Student: I have a 76-residue minibinder to improve against a bacterial DUF4242 domain-containing protein, and the sequence may cover just one domain of it.
Target: MSLYIIVHSLKVSSEQFSAAMQSEAVPELAKAMSSGATPAKCLKSWNPLPYGKTDTFICLWEANNPSDIEATLGPDMLGMITCDPMQVDEIDWADVAKAAI
Starting binder: MKVETYEEALEIVKKRYIKVGYSEKKAEKLAKKVLNAFKKHYKEKNGVEEEDYGYIIEFTSAGNPIEVFKLKEENN

A model of the two together, with the target as the first chain:
């Protein structure tokens, strides 16, 4: 499993996307991901929409490959946001600071 | 929602991609890719071979496929 950051661009208004994020499908998908039923798993999301960045939604995913993320998101979400995963390694700056001692 | 065959599952997923604007050809390709990703994941998680099971696919209310299971045989 690898880590991926996705900086989604909204294809629809922030109001339409926010309404979709409040749908019953969201907790259903979250439960499926946490139970291991999906090929990929979203670990965290960052929602900047209330703070003036109205075209962006950011997610951290765990997956074997980017196509598993696309498969897990599904058609409705892919109609509303872009999906261009960037594989990353995590840097914990507290650990970096400790190693400097 | 549960379905019993690959062809039924493929049609459901393909129709959802068409609904959001994909061409029929692209929607079919994507639907096959999605179903293969879930089948591979299920197979790896449960240690089964493809010929040992059929399809039960559950969907979210937004049409996301979320599970593939072995199908029960129909009565003879």
């Amino acid at each position: 499993m690898s880590l991926y950051i996705i900086v989604h661009s909204l294809k629809v208004s922030s109001e339409q996307f926010s309404a979709a994020m409040q749908s019953e499908a969201v907790p259903e998908l979250a439960k499926a991901m946490s139970s291991g039923a999906t090929p990929a798993k979203c670990l965290k999301s960052w929602n900047p929409l209330p703070y003036g960045k109205t075209d962006t939604f950011i997610c951290l995913w765990e997956a074997n490959n980017p196509s598993d993320i696309e498969a897990t998101l599904g058609p409705d979400m892919l109609g509303m946001i872009t999906c261009d995963p960037m594989q990353v390694d995590e840097i914990d700056w507290a650990d970096v600071a400790k190693a400097a001692i | 929602m549960k379905v019993e065959t690959y062809e039924e599952a493929l049609e459901i997923v393909k129709k959802r991609y068409i609904k959001v604007g994909y061409s029929e050809k692209k929607a079919e390709k994507l639907a096959k890719k999605v179903l293969n990703a879930f089948k591979k994941h299920y197979k790896e998680k449960n240690g089964v071979e493809e010929e040992d099971y059929g399809y039960i696919i559950e969907f979210t209310s937004a049409g996301n496929p979320i599970e593939v299971f072995k199908l029960k045989e129909e009565n003879n």
What is this target, and where does the binder sit?

Tutor: DUF means "domain of unknown function", so we work from its surface. The site combines a helical stretch from A20 to S35, the loop G36 to P39, and a mostly helical stretch from S67 to M80. Nonpolar residues such as V26, L29 and L78 lie among acidic ones such as E28, E70 and D76. Nothing here was measured in a lab: the structures are computed, and so is each effect, judged by how well a structure prediction model rates the interface.

Student: Start with the binder's second helix. What does H41R do?

Tutor: It is computed to be neutral, so the starting design stays the incumbent. The H41 side chain hydrogen-bonds to the backbone of the target's G36 and T38; R41 only rests against the target's A37. The pose shifts, and binder residues Y17 and Y22 gain hydrogen bonds at E70 while F38 loses its contacts. These gains and losses may roughly cancel.

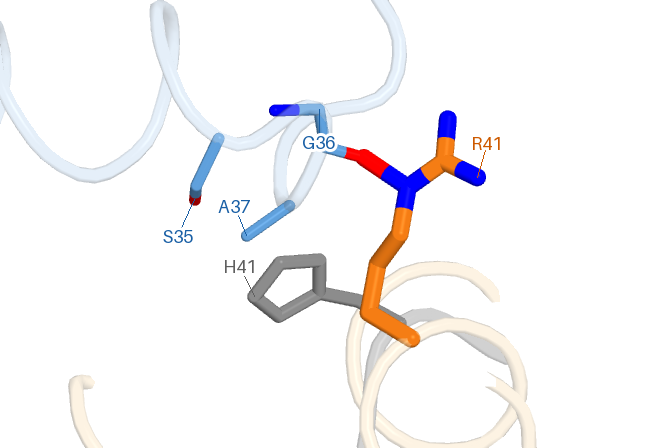
H41R, with the old side chain gray, the new one orange and the target's S35, G36 and A37 blue; the old binder is laid onto the new pose. Only one of the repeated predictions is pictured each time, with dashes for its possible hydrogen bonds; the text counts only contacts that most of the models share.

Student: Next, S61K, in the loop before the binder's third strand?

Tutor: Predicted affinity is higher, and S61K is carried forward. S61 makes a hydrogen bond from its own backbone to the target's E28. K61 gives that up and only grazes E24, but the pose shifts and the Y17 side chain now bonds to the backbone of E70 and A71. A positive charge probably suits this acidic neighborhood.

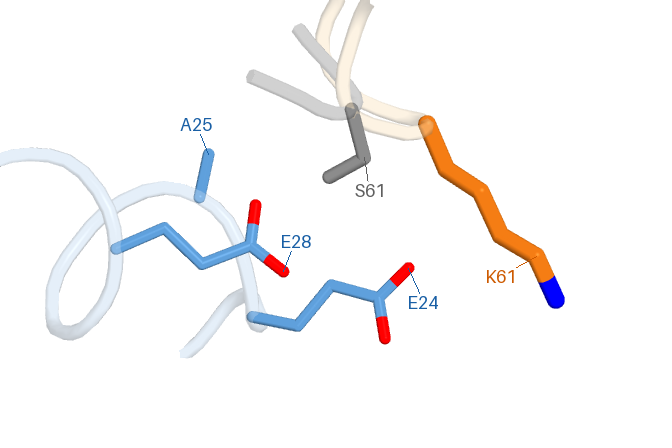
S61K beside the target's E24, A25 and E28.

Student: Now three replacements together: F38W in helix 2, with N64L and P65F in strand 3. Does the interface take that much new bulk?

Tutor: The variant is computed to be strongly favorable and becomes the incumbent. W38 lies on the target's T38 and P39 and adds a side-chain hydrogen bond to the backbone of A71. L64 reaches G74 and P75, where N64 had only loose contacts, and its backbone pairs with T72. F65 covers E28, L29 and A32, where P65 touched nothing steadily. Larger nonpolar side chains plausibly bury more surface, but the three can't be credited separately.

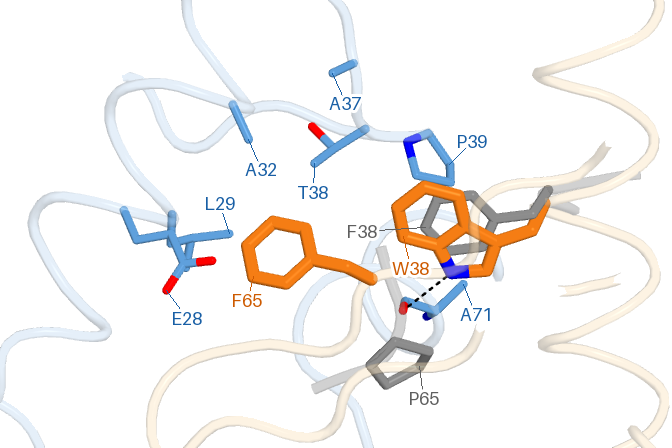
F38W and P65F near the target's E28, L29, A32, A37, T38, P39 and A71, with the old binder laid onto the new pose.

Student: What about V34Y in helix 2 combined with L64T?

Tutor: Predicted affinity is much lower, so the incumbent stands. Y34 still sits against the target's A71, as V34 did. T64 loses the backbone pairing with T72 and merely brushes G74 and P75. Threonine is smaller and more polar than leucine, which may cost contact there, though the pair can't be separated.

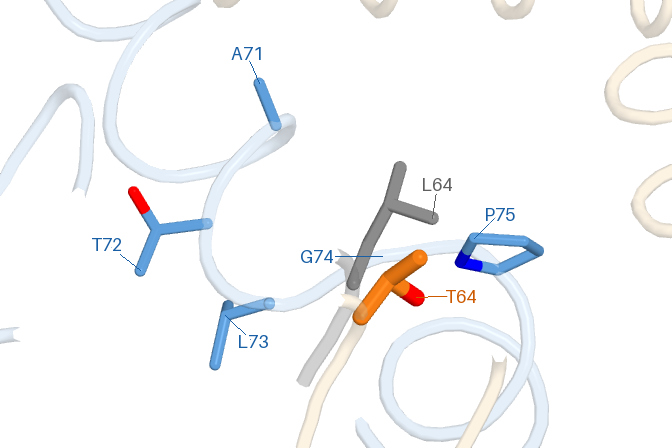
L64T near the target's A71, T72, L73, G74 and P75.

Student: Then V20M in helix 1, V34E in helix 2 and E58K in strand 2?

Tutor: Together they are computed to be strongly unfavorable, and none is kept. K58 turns a clash of like charges with the target's E28 into a salt bridge, while M20 trades G79 for D76 and keeps P75. E34, however, places a negative charge close to E70. That repulsion may contribute, but the variant doesn't isolate it.

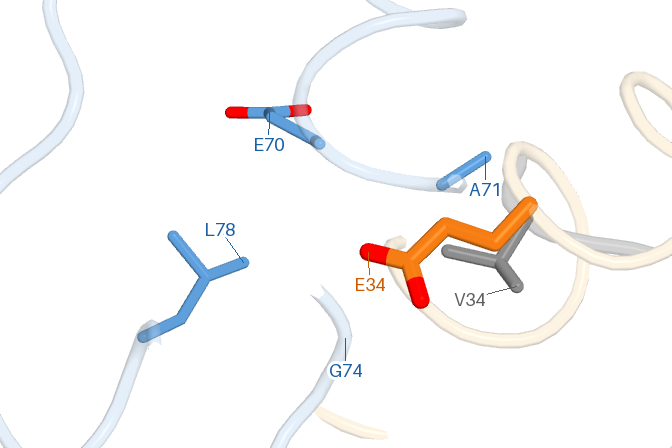
V34E near the target's E70, A71, G74 and L78.

Student: L64I changes only the shape of a nonpolar side chain. Does that matter?

Tutor: Predicted affinity is lower, so L64 remains. I64 keeps the backbone pairing with the target's T72 and the contacts with G74 and P75. The one listed loss is elsewhere, where the binder's H41 leaves the target's A37. The contacts don't really explain the drop.

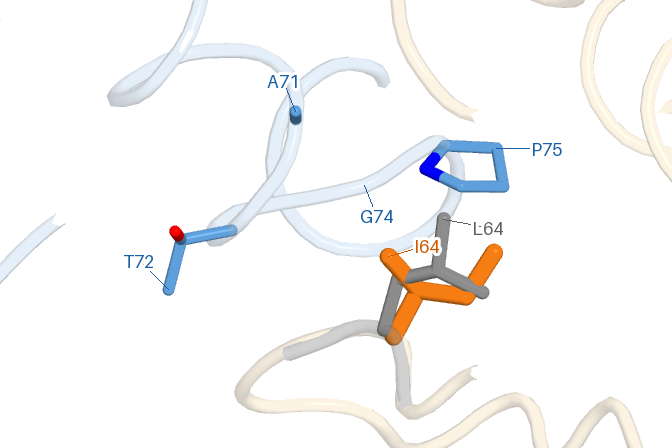
L64I near the target's A71, T72, G74 and P75.

Student: Consider K33N and A37Y in helix 2, along with F65E in strand 3.

Tutor: This variant is computed to be strongly unfavorable, and the incumbent is unchanged. N33 swaps a salt bridge with the target's E70 for hydrogen bonds to S67 and D68. Y37 gains contacts with T38 and P39. E65 gives up L29 and A32 and only grazes E28. An acid facing an acid, in place of a nonpolar ring, is a likely liability, though three changes are mixed here.

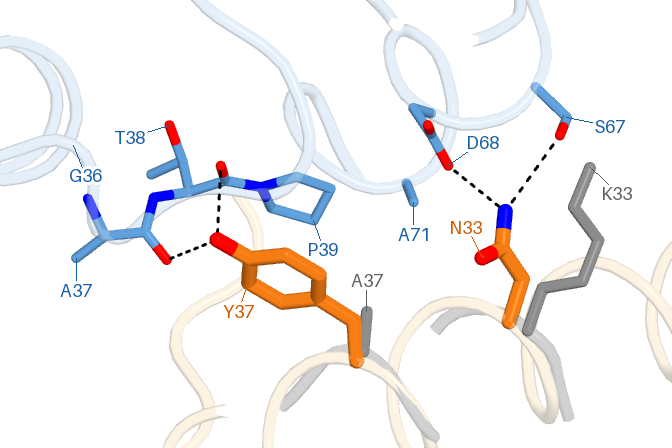
A37Y and K33N near the target's G36, A37, T38, P39, S67, D68 and A71, with the old binder laid onto the new pose.

Student: How about H41N together with L64F?

Tutor: Predicted affinity is lower, and neither is adopted. N41 keeps only the target's A37, losing T38, P39 and the hydrogen bond to the backbone of G36. F64 still covers G74 and P75, but the backbone pairing with T72 is gone. Asparagine's shorter side chain may reach less of the loop; how the loss divides between the two is unknown.

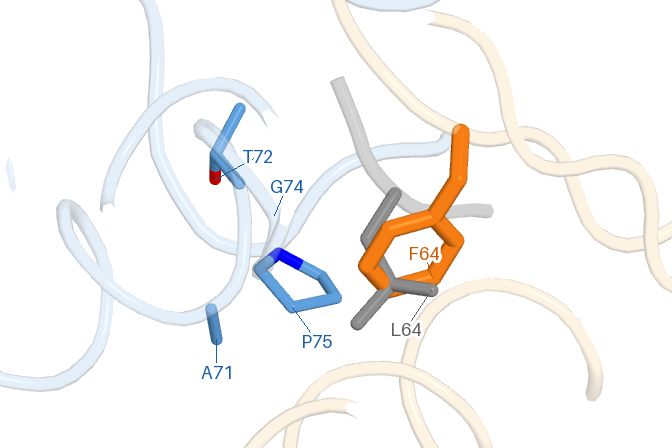
L64F near the target's A71, T72, G74 and P75.

Student: A62 is a small loop residue facing the target's A25 and V26. Would A62F fill more space?

Tutor: It does, yet it is computed to be strongly unfavorable, so A62 stays. F62 adds contacts with the target's L29 and M77. Meanwhile Y17 loses L78 and K61 loses A20. The ring is probably too large for this spot, so that its new contacts come at its neighbors' expense.

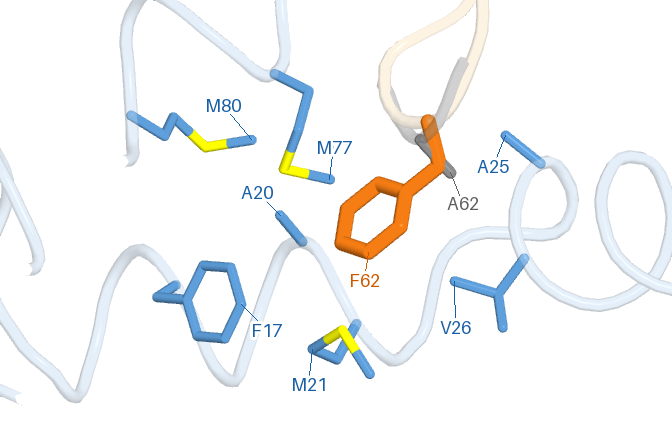
A62F near the target's F17, A20, M21, A25, V26, M77 and M80.

Student: Three more at once: R16L in helix 1, with K33L and W38A in helix 2?

Tutor: Predicted affinity is much lower, and the incumbent holds. L16 still touches the target's P75 but loses the salt bridge with D76. L33 swaps its salt bridge with E70 for contacts with S67 and A71. A38 gives up nearly everything W38 had at T38, P39 and A71. Lost charge pairing and lost aromatic bulk both fit the result, and nothing here tells them apart.

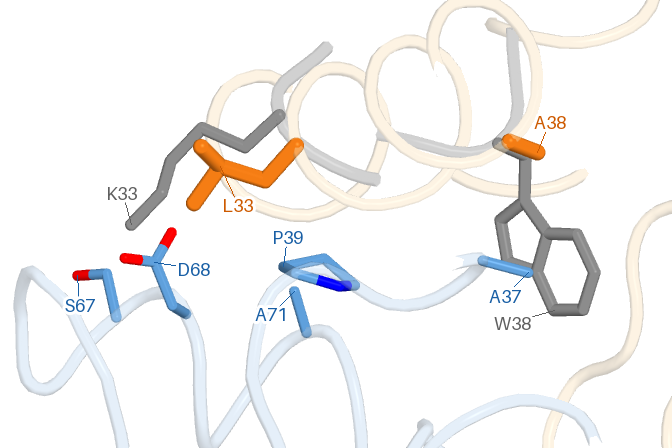
K33L and W38A near the target's A37, P39, S67, D68 and A71, with the old binder laid onto the new pose.

Student: And R16A in helix 1, Y22L in the following loop, and T60L near strand 3?

Tutor: The set is computed to be strongly unfavorable and is dropped. In the incumbent, R16 pairs with the target's D76, and Y22 hydrogen-bonds to K11 and to the backbone of L78; T60 makes only loose contacts. The model can't place the new side chains reliably, so there are no new contacts to interpret. Losing the polar groups of R16 and Y22 is a plausible cause.

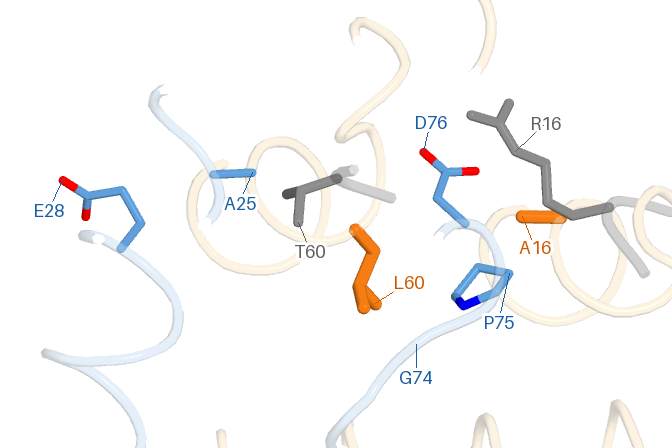
T60L and R16A near the target's A25, E28, G74, P75 and D76.

Student: G63Q puts a side chain where the loop had none. What happens?

Tutor: Predicted affinity is much lower, so G63 is retained. The glycine lies lightly against the target's L29, T72 and L73. With Q63 the model no longer settles on a dependable arrangement. There may be no room for a side chain, or the loop may need glycine's flexibility.

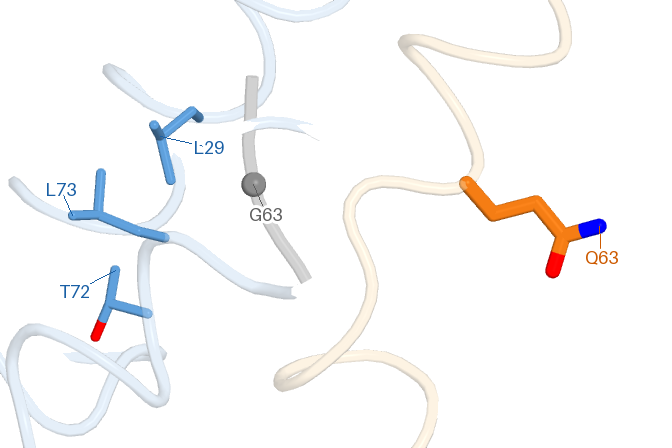
G63Q near the target's L29, T72 and L73, with the variant laid onto the earlier design's pose.

Student: What does L30M do in helix 2?

Tutor: It is computed to make no real difference, and L30 stays. M30 sits more firmly against the target's E70, which L30 only brushes. Both side chains are nonpolar and similar in size, so a small effect is unsurprising.

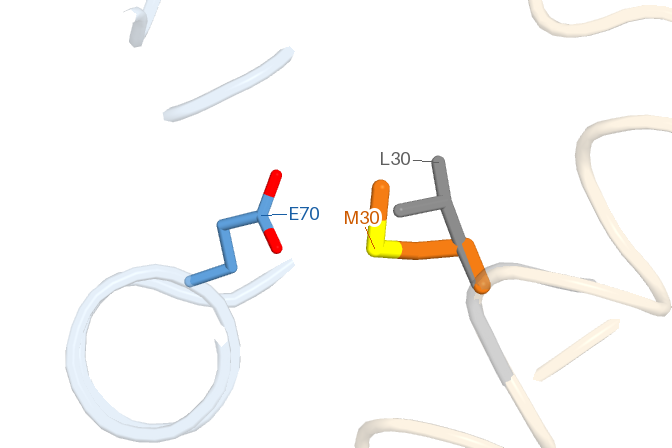
L30M beside the target's E70.

Student: Y22K keeps a long side chain but swaps the phenol for a charge. Is that tolerated?

Tutor: No, it is computed to be strongly unfavorable, and Y22 stays. Y22 hydrogen-bonds to the target's K11 and to the backbone of L78, and also lies against L78. K22 holds no steady contact, and Y17 and V20 lose some of theirs. Lysine lacks the aromatic ring, and its positive charge would be repelled by K11.

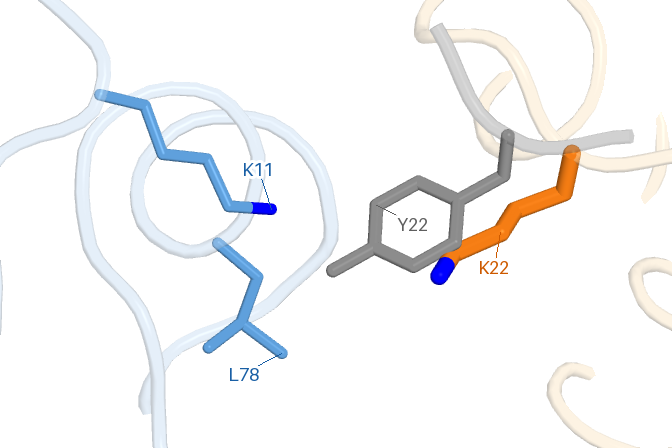
Y22K near the target's K11 and L78.

Student: Back to position 62, with A62E?

Tutor: Predicted affinity is much lower, and the alanine is kept. E62 gains a hydrogen bond to the target's S23 and touches A20 and V26, but Y17 and Y22 both let go of L78. A larger, charged side chain is probably a poor match for this mostly nonpolar patch.

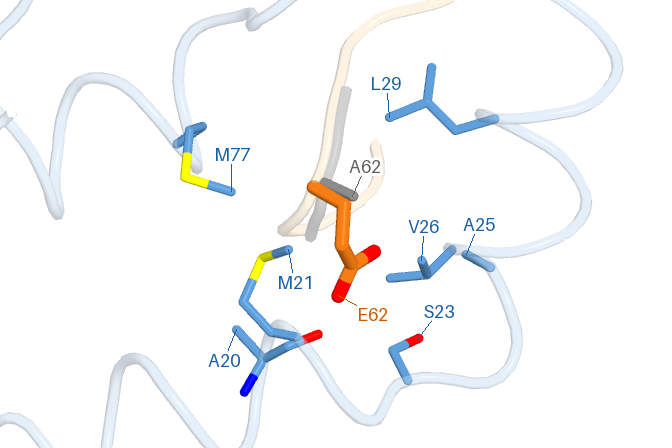
A62E near the target's A20, M21, S23, A25, V26, L29 and M77.

Student: Now V34G in helix 2, paired with K70L in strand 3?

Tutor: Predicted affinity is higher, and both replacements join the incumbent. G34 only skims the target's A71, which V34 covered, and residue 70 has no steady target contact before or after. Elsewhere, the binder's A37 reaches D68 and L64's backbone also pairs with L73. The direct contacts don't explain the gain, and the two changes can't be separated.

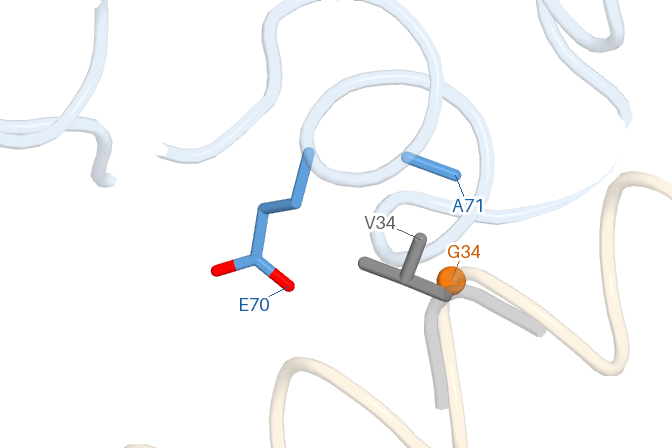
V34G near the target's E70 and A71.

Student: F65I trades a ring for a branched chain. Better or worse?

Tutor: Neither: it is computed to be about neutral, so F65 stays. I65 keeps the target's E28 but loses L29 and A32. A nonpolar side chain seems sufficient here, aromatic or not.

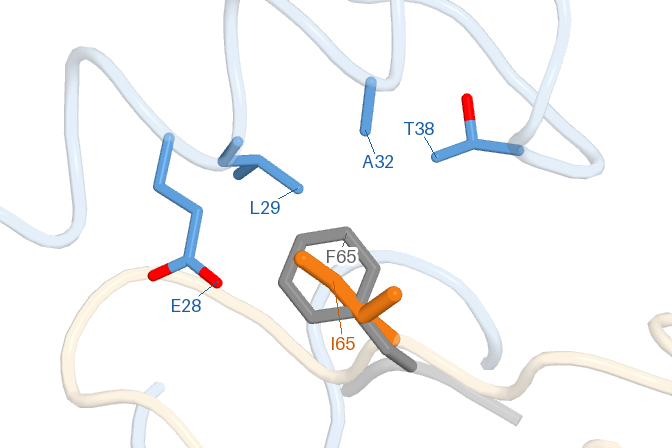
F65I near the target's E28, L29, A32 and T38.

Student: What about R16P in helix 1 with A62M in the loop?

Tutor: The pair is computed to be strongly unfavorable and is not kept. P16 still touches the target's P75 but loses the salt bridge with D76. M62 adds M21 and M77, while L64 loses its pairing with T72 and L73 and its hold on G74 and P75. Proline also tends to disrupt helices, so either change could be responsible.

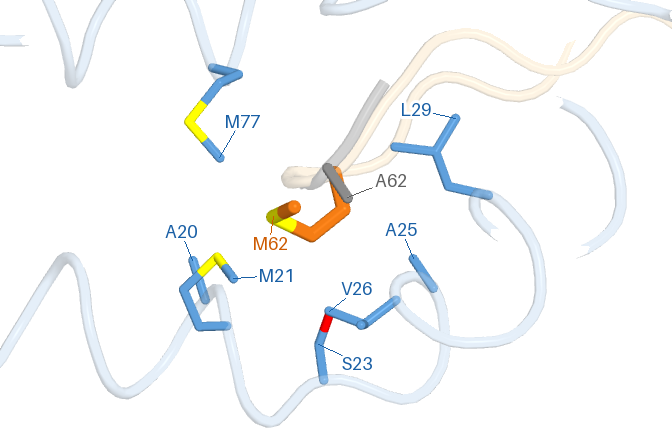
A62M near the target's A20, M21, S23, A25, V26, L29 and M77.

Student: And A37R in helix 2, with K61I and L64S near strand 3?

Tutor: Predicted affinity is much lower, and the incumbent stands. It has A37 against the target's P39 and D68, K61 on A20, and L64 on G74 and P75. None of the new side chains is placed dependably. Replacing leucine with small, polar serine may be part of the problem, but the variant can't show that.

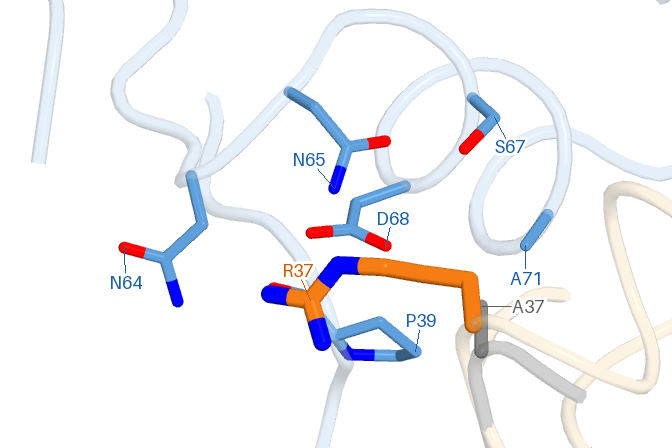
A37R near the target's P39, N64, N65, S67, D68 and A71, with the variant laid onto the earlier design's pose.

Student: Which design finishes as the best, then?

Tutor: The one carrying S61K, F38W, N64L, P65F, V34G and K70L. Its predicted affinity is much higher than the starting design's, and its modelled interface is confident.
Final binder: MKVETYEEALEIVKKRYIKVGYSEKKAEKLAKKGLNAWKKHYKEKNGVEEEDYGYIIEFTKAGLFIEVFLLKEENN

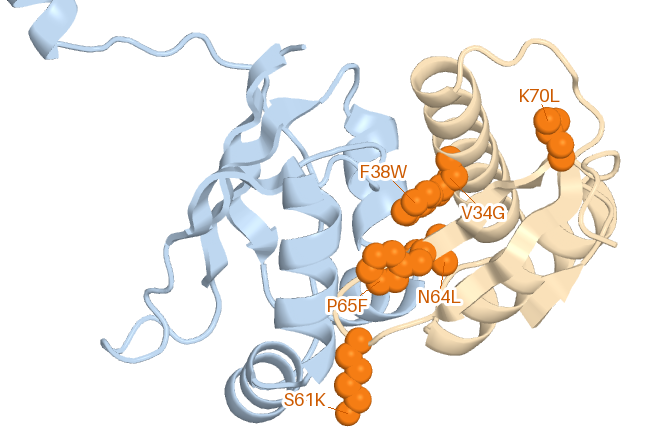
The whole final complex, with the target pale blue, the binder pale orange and the side chains that differ from the start as orange spheres.

Student: So what does this target want from a binder?

Tutor: The predictions favor a nonpolar strand edge. At 64, leucine beats isoleucine in a direct test, and every variant with threonine, phenylalanine or serine there also falls, though alongside other changes. At 65, phenylalanine and isoleucine do equally well over E28, L29 and A32; the acid fails only in a mixed variant.

The loop wants compact residues: alanine at 62, against A25, V26 and L29, and glycine at 63. Extra contacts at 62 don't rescue larger side chains. Lysine suits 61, near acidic E24.

Y22 is the clearest polar anchor, bonding to K11 and to the backbone of L78. R16, paired with D76, and W38, on T38, P39 and A71, look valuable, but they were only removed alongside other changes. Position 41 is less strict, since arginine matched histidine in the starting design.

Avoid bulk or charge at 62 and any side chain at 63. Be wary of new acids near E28 and E70, though that evidence is mixed. And don't simply count contacts: several variants gain them and still score worse, while V34G with K70L loses one and improves. Whether any of these designs really binds remains unknown.